The target is the bacterial citrate lyase acyl carrier protein.

Target sequence: MKIQKKAHAGTLESGDVLVTVMPSDTLTIEIQSPVVRQFGDAIERSARDVLDAMNIRQGAIHLDDQGALDCTLRARLHTAISRALMEEDDTADPSGKDGNTVVMTE

Starting antibody Fv, numbered sequentially along each chain: VH: EVQLQQSGPELVKPGASVKMSCKASGYTFTDYSMNWVKQSHGKSLEWIGRILPSAGDTFYNQKFKGKATLTVDKSSRTAHMELRSLTSADSALYFCVRGASSYNKYLLYWGQGTTVTVSS VL: DILLTQSPAILSVSPGERVSFSCRASQSIFDNLHWYQQRTNGSPRLVIKYADELESGIPSRFSGSGSGTDFTLSINSVESEDIADYYCQQSLTKPLTFGGGTKLEIK

Computed backbone of the complex, before any changes:
């Protein structure tokens, strides 16, 4: 599977992680965190575990970590990916009057 | 061997735009961020922003929003920076710099720099 | 933005002397501080990462220390090849920021 559109989950609050996912022809991860020296490898492994479990082979992933627990990171990434796999309501060239977007925030 | 080869010096007039290039070799271009750094004549260093070549996603230092535009050409492994509406304050040495990894944010591999001179 | 203040602007020492460079952050950056050397007409070169880790290929006379807001780069016996400008850079948050630099001169 591949990321179809840009989507977000999480926040920049202490103890949280803001996850951004974007379409790409490759699979890449960028991590920003105050604890990358100690936990950069672990954060990357957790992100790759979620991507593997969701069968994501293509996409660009940005993790802006503010000290999130591993379970929070995994949950936010799963949510961001799920949002990026959702199609818009009537998105593909509606014949008519209005284009509606159904993007589940949170 | 990682190498970043930047385009040659630019002499330009105020109000013009310039687009410089940074050709990467010796690594997988889409695996690392490409950063840009300005060095002014007083030798101060300013981070302009970075681009993720895989998606073309950018993050700009607010100071350079509207001034700089970062792009990549994945097929030629080349990053570009365009500076618009040039003034004498834009005269500087500009580096492209590859990030160290997906999470290490020290700036590891530096190009040789491109000199931009804005003169009437 | 996180401000990094380097002092002094110029260090002038004799060969073989110990020298120390200071970098102070406007807020705690933990150990997310890195040091660069730039020789005349050269590009910056990473010397120390994460306040105290020596980069591969850098002579062991270089060392770094500090955490939080106060950081030091040291050369325990200065050599003529160490003539350069030295910069600190923080990586805790975007935008990445640099100190104003310290010039090392040999008497």
């Amino acid at each position: 599977m591949k990321i179809q559109k840009k989507a977000h989950a999480g926040t920049l609050e202490s103890g949280d992680v803001l996850v951004t996912v974007m379409p790409s022809d490759t699979l890449t991860i960028e991590i920003q965190s105050p604890v990358v020296r100690q936990f950069g490898d672990a954060i990357e492994r957790s992100a790759r575990d979620v991507l593997d479990a969701m069968n994501i082979r293509q996409g660009a992933i940005h993790l802006d970590d503010q000290g999130a627990l591993d379970c929070t990171l995994r949950a936010r990434l799963h949510t961001a990916i799920s949002r990026a796999l959702m199609e818009e309501d009537d998105t593909a060239d509606p014949s008519g009057k209005d284009g509606n977007t159904v993007v589940m925030t949170e | 061997e990682v190498q970043l080869q930047q385009s040659g010096p630019e002499l330009v007039k105020p109000g013009a735009s310039v687009k410089m290039s940074c050709k990467a070799s010796g690594y997988t271009f889409t695996d690392y961020s490409m950063n840009w750094v300005k060095q002014s004549h007083g030798k101060s260093l300013e981070w302009i922003g970075r681009i993720l070549p895989s998606a073309g996603d950018t993050f700009y230092n607010q100071k350079f929003k509207g001034k700089a535009t970062l792009t990549v050409d994945k097929s030629s492994r080349t990053a570009h920076m365009e500076l618009r509406s040039l003034t004498s304050a834009d005269s500087a040495l500009y580096f492209c710099v590859r990030g160290a990894s997906s999470y290490n944010k020290y700036l590891l591999y530096w190009g040789q720099g491109t000199t931009v001179t804005v003169s009437s | 933005d996180i401000l990094l203040t380097q002092s002094p602007a110029i260090l002038s020492v004799s060969p073989g002397e110990r020298v120390s460079f200071s970098c102070r952050a406007s807020q705690s950056i933990f150990d997310n501080l890195h040091w660069y050397q730039q020789r005349t007409n050269g590009s910056p070169r990473l010397v120390i990462k994460y306040a105290d880790e020596l980069e591969s290929g850098i002579p062991s006379r270089f060392s770094g220390s500090g955490s939080g807001t106060d950081f030091t780069l040291s050369i325990n016996s200065v050599e003529s090849e160490d003539i350069a400008d030295y910069y600190c850079q923080q990586s805790l948050t975007k935008p990445l920021t640099f100190g104003g630099g310290t010039k090392l001169e040999i008497k």

All structures and outcomes described here come from computation, and none has been measured in an experiment.

Is there any binding benefit from light-chain L92F? The prediction shows no benefit and no harm, so the starting design remains the parent, the best design so far and the basis for the next step. In CDR-L3, L92 packs against target P34 and makes a backbone hydrogen bond to target Q32. Phenylalanine keeps the packing but loses that bond, and light-chain F30 loses its own contact with P34. The new ring may simply trade one nonpolar contact for another.

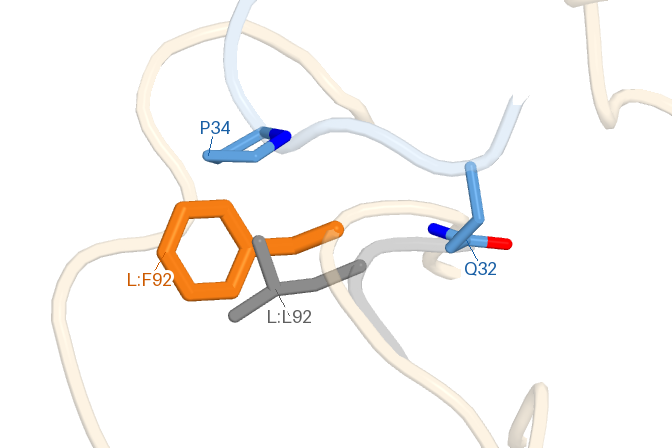
Light-chain L92F beside target Q32 and P34, with the old side chain in gray, the new one in orange and the target's residues in blue. Dashes in these pictures mark polar contacts in a single prediction; some don't hold up in repeat predictions, and the text doesn't count them.

Can I make heavy-chain D57E without worrying about losing binding? Yes, predicted binding holds steady, and the parent stays. In CDR-H2, D57 forms a salt bridge with target K6 and rests against target M22. The longer glutamate keeps M22 and gives up K6, instead packing against and hydrogen bonding to target H62. Heavy-chain F59 also meets H62, and heavy-chain S54 adds hydrogen bonds to target S24 and T26. The gains and the lost salt bridge appear to cancel.

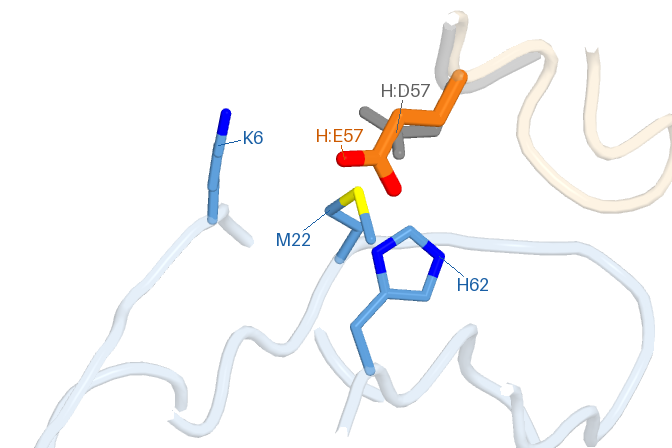
Heavy-chain D57E with target K6, M22 and H62.

If we swap in light-chain D31Q, does the binder hold the target any differently? Not really: the modelled hold is much as before, and the swap is not kept. The salt bridge from this CDR-L1 aspartate to target R37 becomes a hydrogen bond from neutral glutamine. A polar partner seems sufficient, perhaps because light-chain D52 and E53 already offer R37 negative charge.

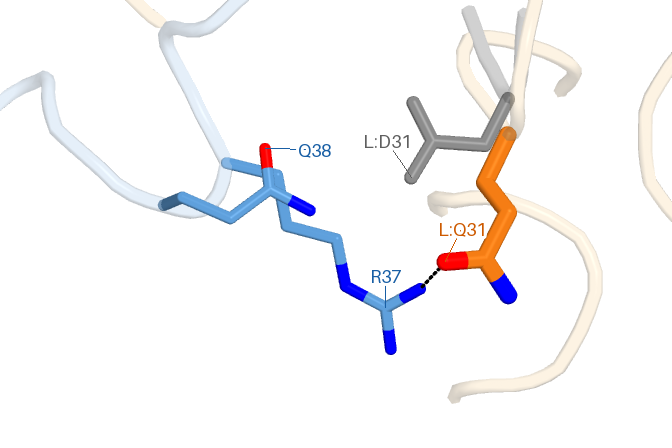
Light-chain D31Q with target R37 and Q38.

What does light-chain T93V do to affinity for the target? It leaves predicted affinity about where it was, so threonine stays. This CDR-L3 residue only grazes target Q32, and valine does the same. The two side chains are similar in shape, and the hydroxyl that is removed has no evident job at the interface.

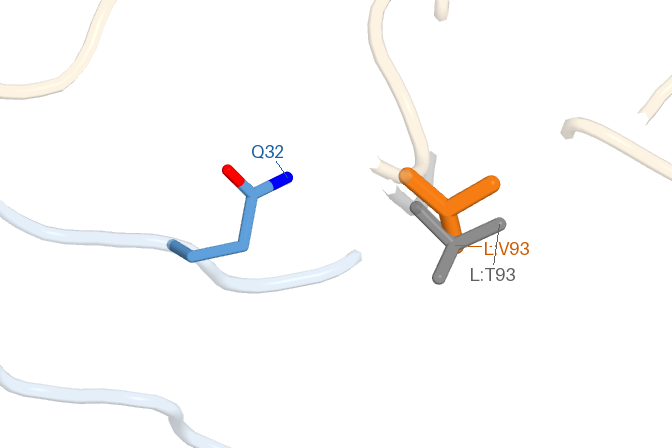
Light-chain T93V near target Q32.

Would you expect heavy-chain S33H to loosen the binder's hold? No, the computed hold is essentially unchanged, and the parent stands. Serine in CDR-H1 scarcely reaches target E30, whereas the larger histidine packs against it. However, heavy-chain L52 loses its packing on E30, and heavy-chain S54 loses both its packing and its hydrogen bond with target T28. The new contact seems to come at the expense of CDR-H2.

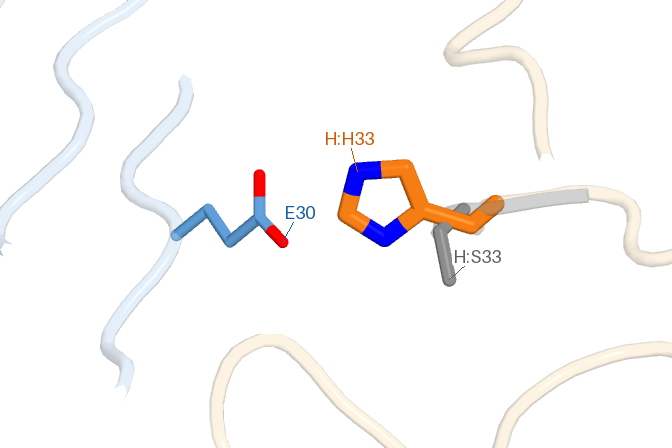
Heavy-chain S33H beside target E30.

Does heavy-chain A55L bring any binding benefit? None: it is predicted to be a severe liability and is discarded. Alanine in CDR-H2 lightly brushes target M22, P23, S24 and A60. With leucine, the complex can no longer be modelled with confidence, so there are no new contacts to read. A likely explanation is that the loop lies too close to the target here to accommodate a bulky, branched side chain.

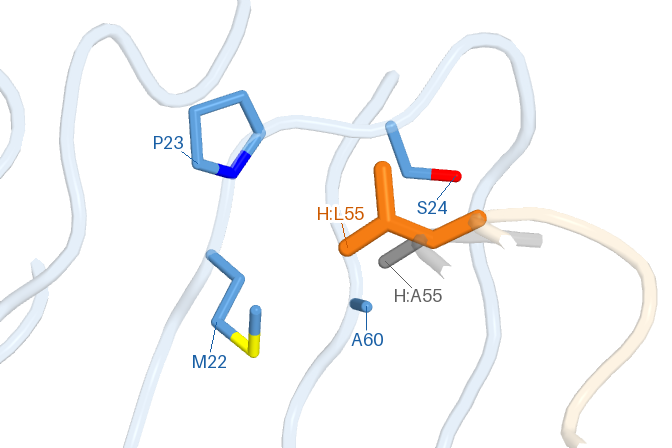
Heavy-chain A55L with target M22, P23, S24 and A60.

Can I use heavy-chain R50N without sacrificing binding? Yes, binding is expected to stay about level, though the parent keeps its arginine. R50 in CDR-H2 forms a salt bridge with target E30, while the shorter, neutral asparagine makes no consistent target contact. In the parent, heavy-chain K105 and light-chain K94 also pair with E30, which may make this salt bridge dispensable.

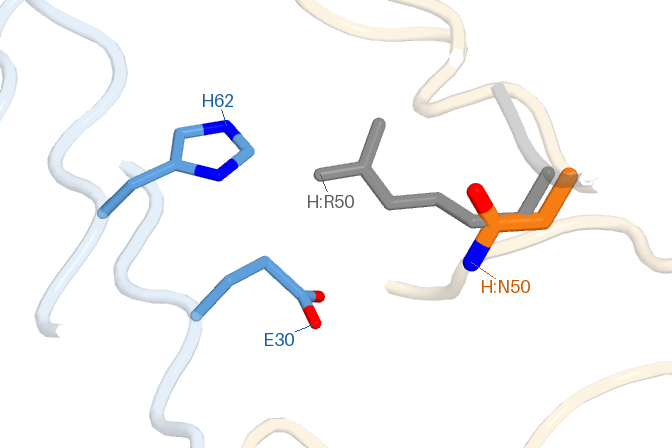
Heavy-chain R50N with target E30 and H62.

With light-chain Y50F swapped in, does the binder grip any differently? The predicted grip is about the same, and tyrosine stays. Either ring at this CDR-L2 position packs against target V36 and R37, and the backbone hydrogen bond to R37 persists. Since the swap removes only the hydroxyl, that group appears to contribute little.

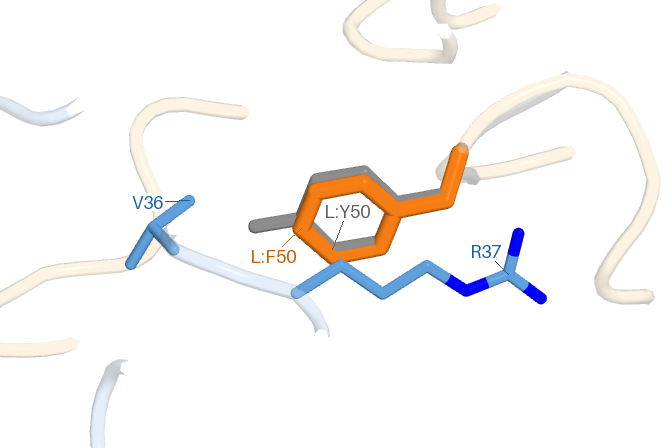
Light-chain Y50F against target V36 and R37.

How does light-chain E53D affect affinity? It leaves the computed affinity more or less alone and is not carried forward. Glutamate in CDR-L2 forms a salt bridge with target R37, but aspartate, one carbon shorter, makes only glancing contact. R37 has other acidic partners on the light chain, which probably cushions the loss.

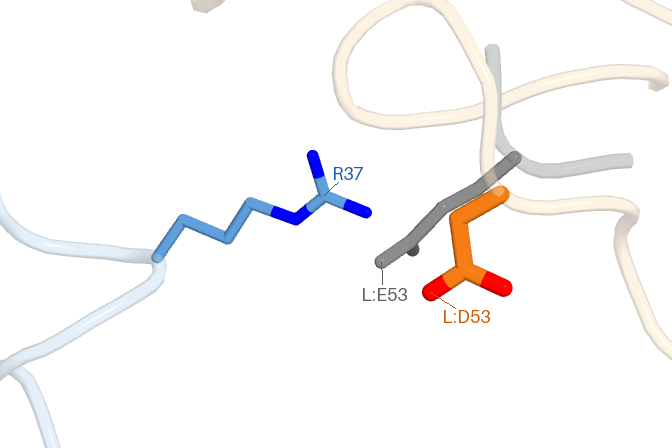
Light-chain E53D near target R37.

Would you expect light-chain F30L to weaken the hold on the target? No, it tightens the predicted hold, and this design becomes the parent. Phenylalanine and leucine at this CDR-L1 position both pack against target P34, so the contacts alone do not explain the gain. The smaller, more flexible leucine may fit the nonpolar proline ring more comfortably.

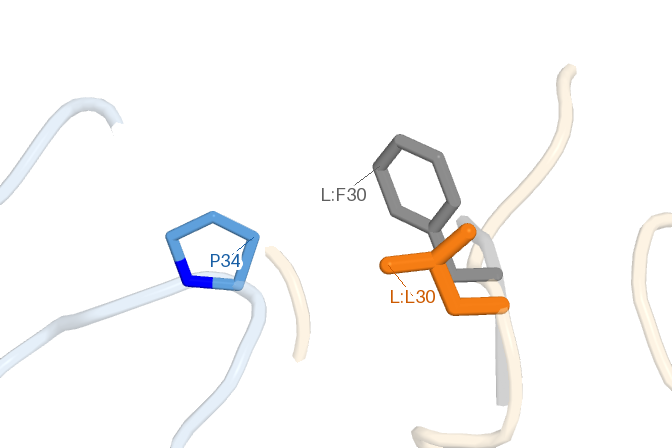
Light-chain F30L against target P34.

Is anything gained in binding from light-chain L30Y? No, it is a predicted liability, and the parent keeps leucine. Tyrosine still packs against target P34. Elsewhere, light-chain K94 gains a salt bridge with target E30, while heavy-chain A55 loses its packing on target M22 and light-chain E53 its packing on target R37. Both aromatic residues at light-chain position 30 fare worse than leucine, suggesting that a large ring is a poorer fit and may shift how the antibody sits.

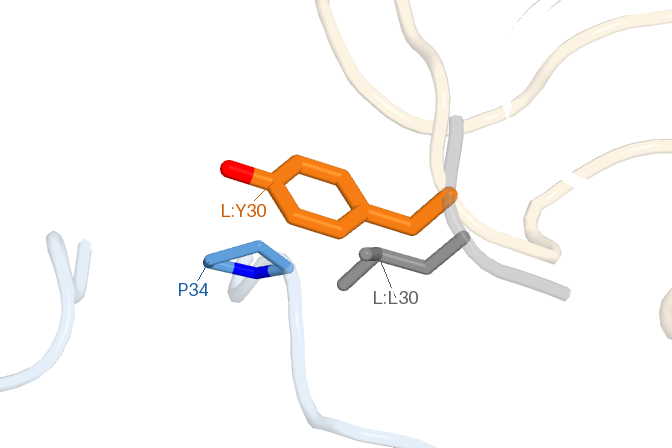
Light-chain L30Y against target P34.

Can I make light-chain L92F in the present parent without losing binding? Yes, binding is predicted to improve, and the swap is carried forward alongside light-chain F30L. Like leucine, phenylalanine packs against target P34, and this time the backbone hydrogen bond to target Q32 survives, although light-chain E53 stops packing on target R37. The same swap made no difference when light-chain position 30 was phenylalanine. Both positions meet P34, so leucine at 30 plausibly leaves room for a ring at 92. A swap that is neutral in one parent can be worth revisiting once a neighbor changes.

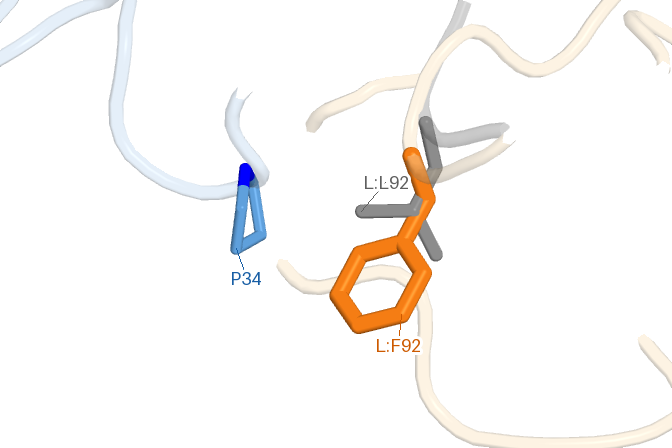
Light-chain L92F against target P34.

If we swap in light-chain D31E, does the hold on the target change? Yes, the modelled binder holds on better, and this becomes the parent. Aspartate here has a salt bridge with target R37 and a hydrogen bond to target Q38. Glutamate keeps the bond to Q38 and packs against R37 instead of bridging to it. Its extra length may suit lying along the arginine. Length alone may not be enough, since the similarly sized glutamine brought no gain, though that was in a different parent.

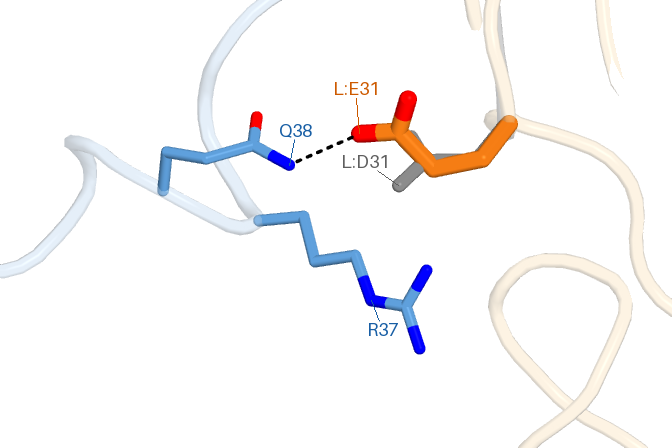
Light-chain D31E with target R37 and Q38.

What does light-chain Y50E do to affinity? It sharply reduces predicted affinity, and the swap is rejected. Tyrosine packs against target V36 and R37 and makes a backbone hydrogen bond to R37, whereas the glutamate variant yields no reliable model of the complex. An acid might seem a natural partner for arginine, but this one removes the ring covering nonpolar V36 and adds charge near light-chain E31, D52 and E53. Because phenylalanine was tolerated, the ring's packing is probably what this position needs.

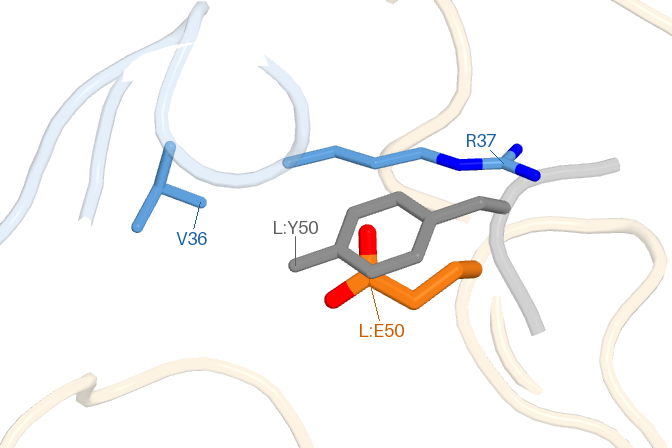
Light-chain Y50E with target V36 and R37.

Would you expect light-chain P95L to loosen the hold? No, the computed hold tightens, and the swap is kept. Neither proline nor leucine at this CDR-L3 position makes lasting contact with the target. Elsewhere, heavy-chain S54 gains hydrogen bonds to target S24 and T26, while light-chain E31 loses its bond to target Q38. Those S54 bonds also appeared with heavy-chain D57E, without a net gain, so they do not settle the cause. Removing proline's backbone constraint may let the loop, or the pairing of the two chains, adjust.

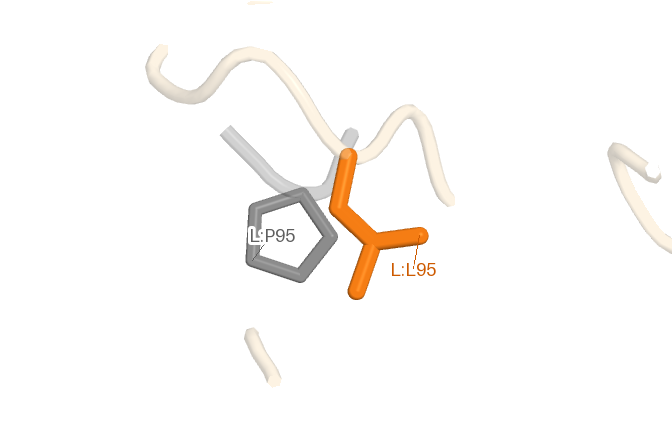
Light-chain P95L, with no target residue close enough to be drawn.

The best design overall carries light-chain F30L, D31E, L92F and P95L, with the heavy chain unchanged. It is predicted to bind far better than the starting design, and its interface is modelled with confidence.

Final sequence: VH: EVQLQQSGPELVKPGASVKMSCKASGYTFTDYSMNWVKQSHGKSLEWIGRILPSAGDTFYNQKFKGKATLTVDKSSRTAHMELRSLTSADSALYFCVRGASSYNKYLLYWGQGTTVTVSS VL: DILLTQSPAILSVSPGERVSFSCRASQSILENLHWYQQRTNGSPRLVIKYADELESGIPSRFSGSGSGTDFTLSINSVESEDIADYYCQQSFTKLLTFGGGTKLEIK

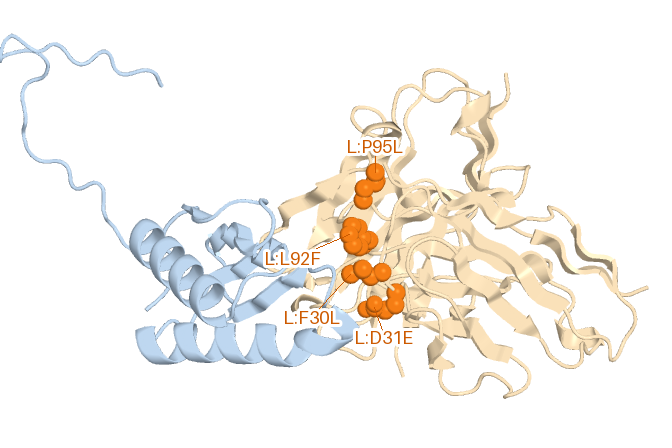
The whole final complex, with the target in pale blue, the binder in pale orange and the side chains that differ from the start as orange spheres.

For this target, the predictions favor well-fitted packing around P34, V36 and R37. Target P34 is best served by leucine at light-chain 30 together with phenylalanine at light-chain 92. Target V36 and R37 call for an aromatic ring at light-chain 50, with acidic residues nearby at light-chain 31, 52 and 53, and glutamate preferred at 31. Away from direct contact, leucine is favored over proline at light-chain 95.

On the heavy chain, the models favor a small residue at 55 beside target M22, with S54 hydrogen bonding to target S24, T26 and T28. CDR-H3 supplies contacts in both the starting and final designs, although no swap tests them: S102 bonds to target E44 and the backbone of I31, Y103 packs against target I31, V36, G40 and D41, and K105 pairs with target E30.

The predictions argue most strongly against leucine's bulk at heavy-chain 55 and an acid in place of the ring at light-chain 50, and also against an aromatic residue at light-chain 30. Individual salt bridges to target K6, E30 and R37 appear more replaceable than a good fit.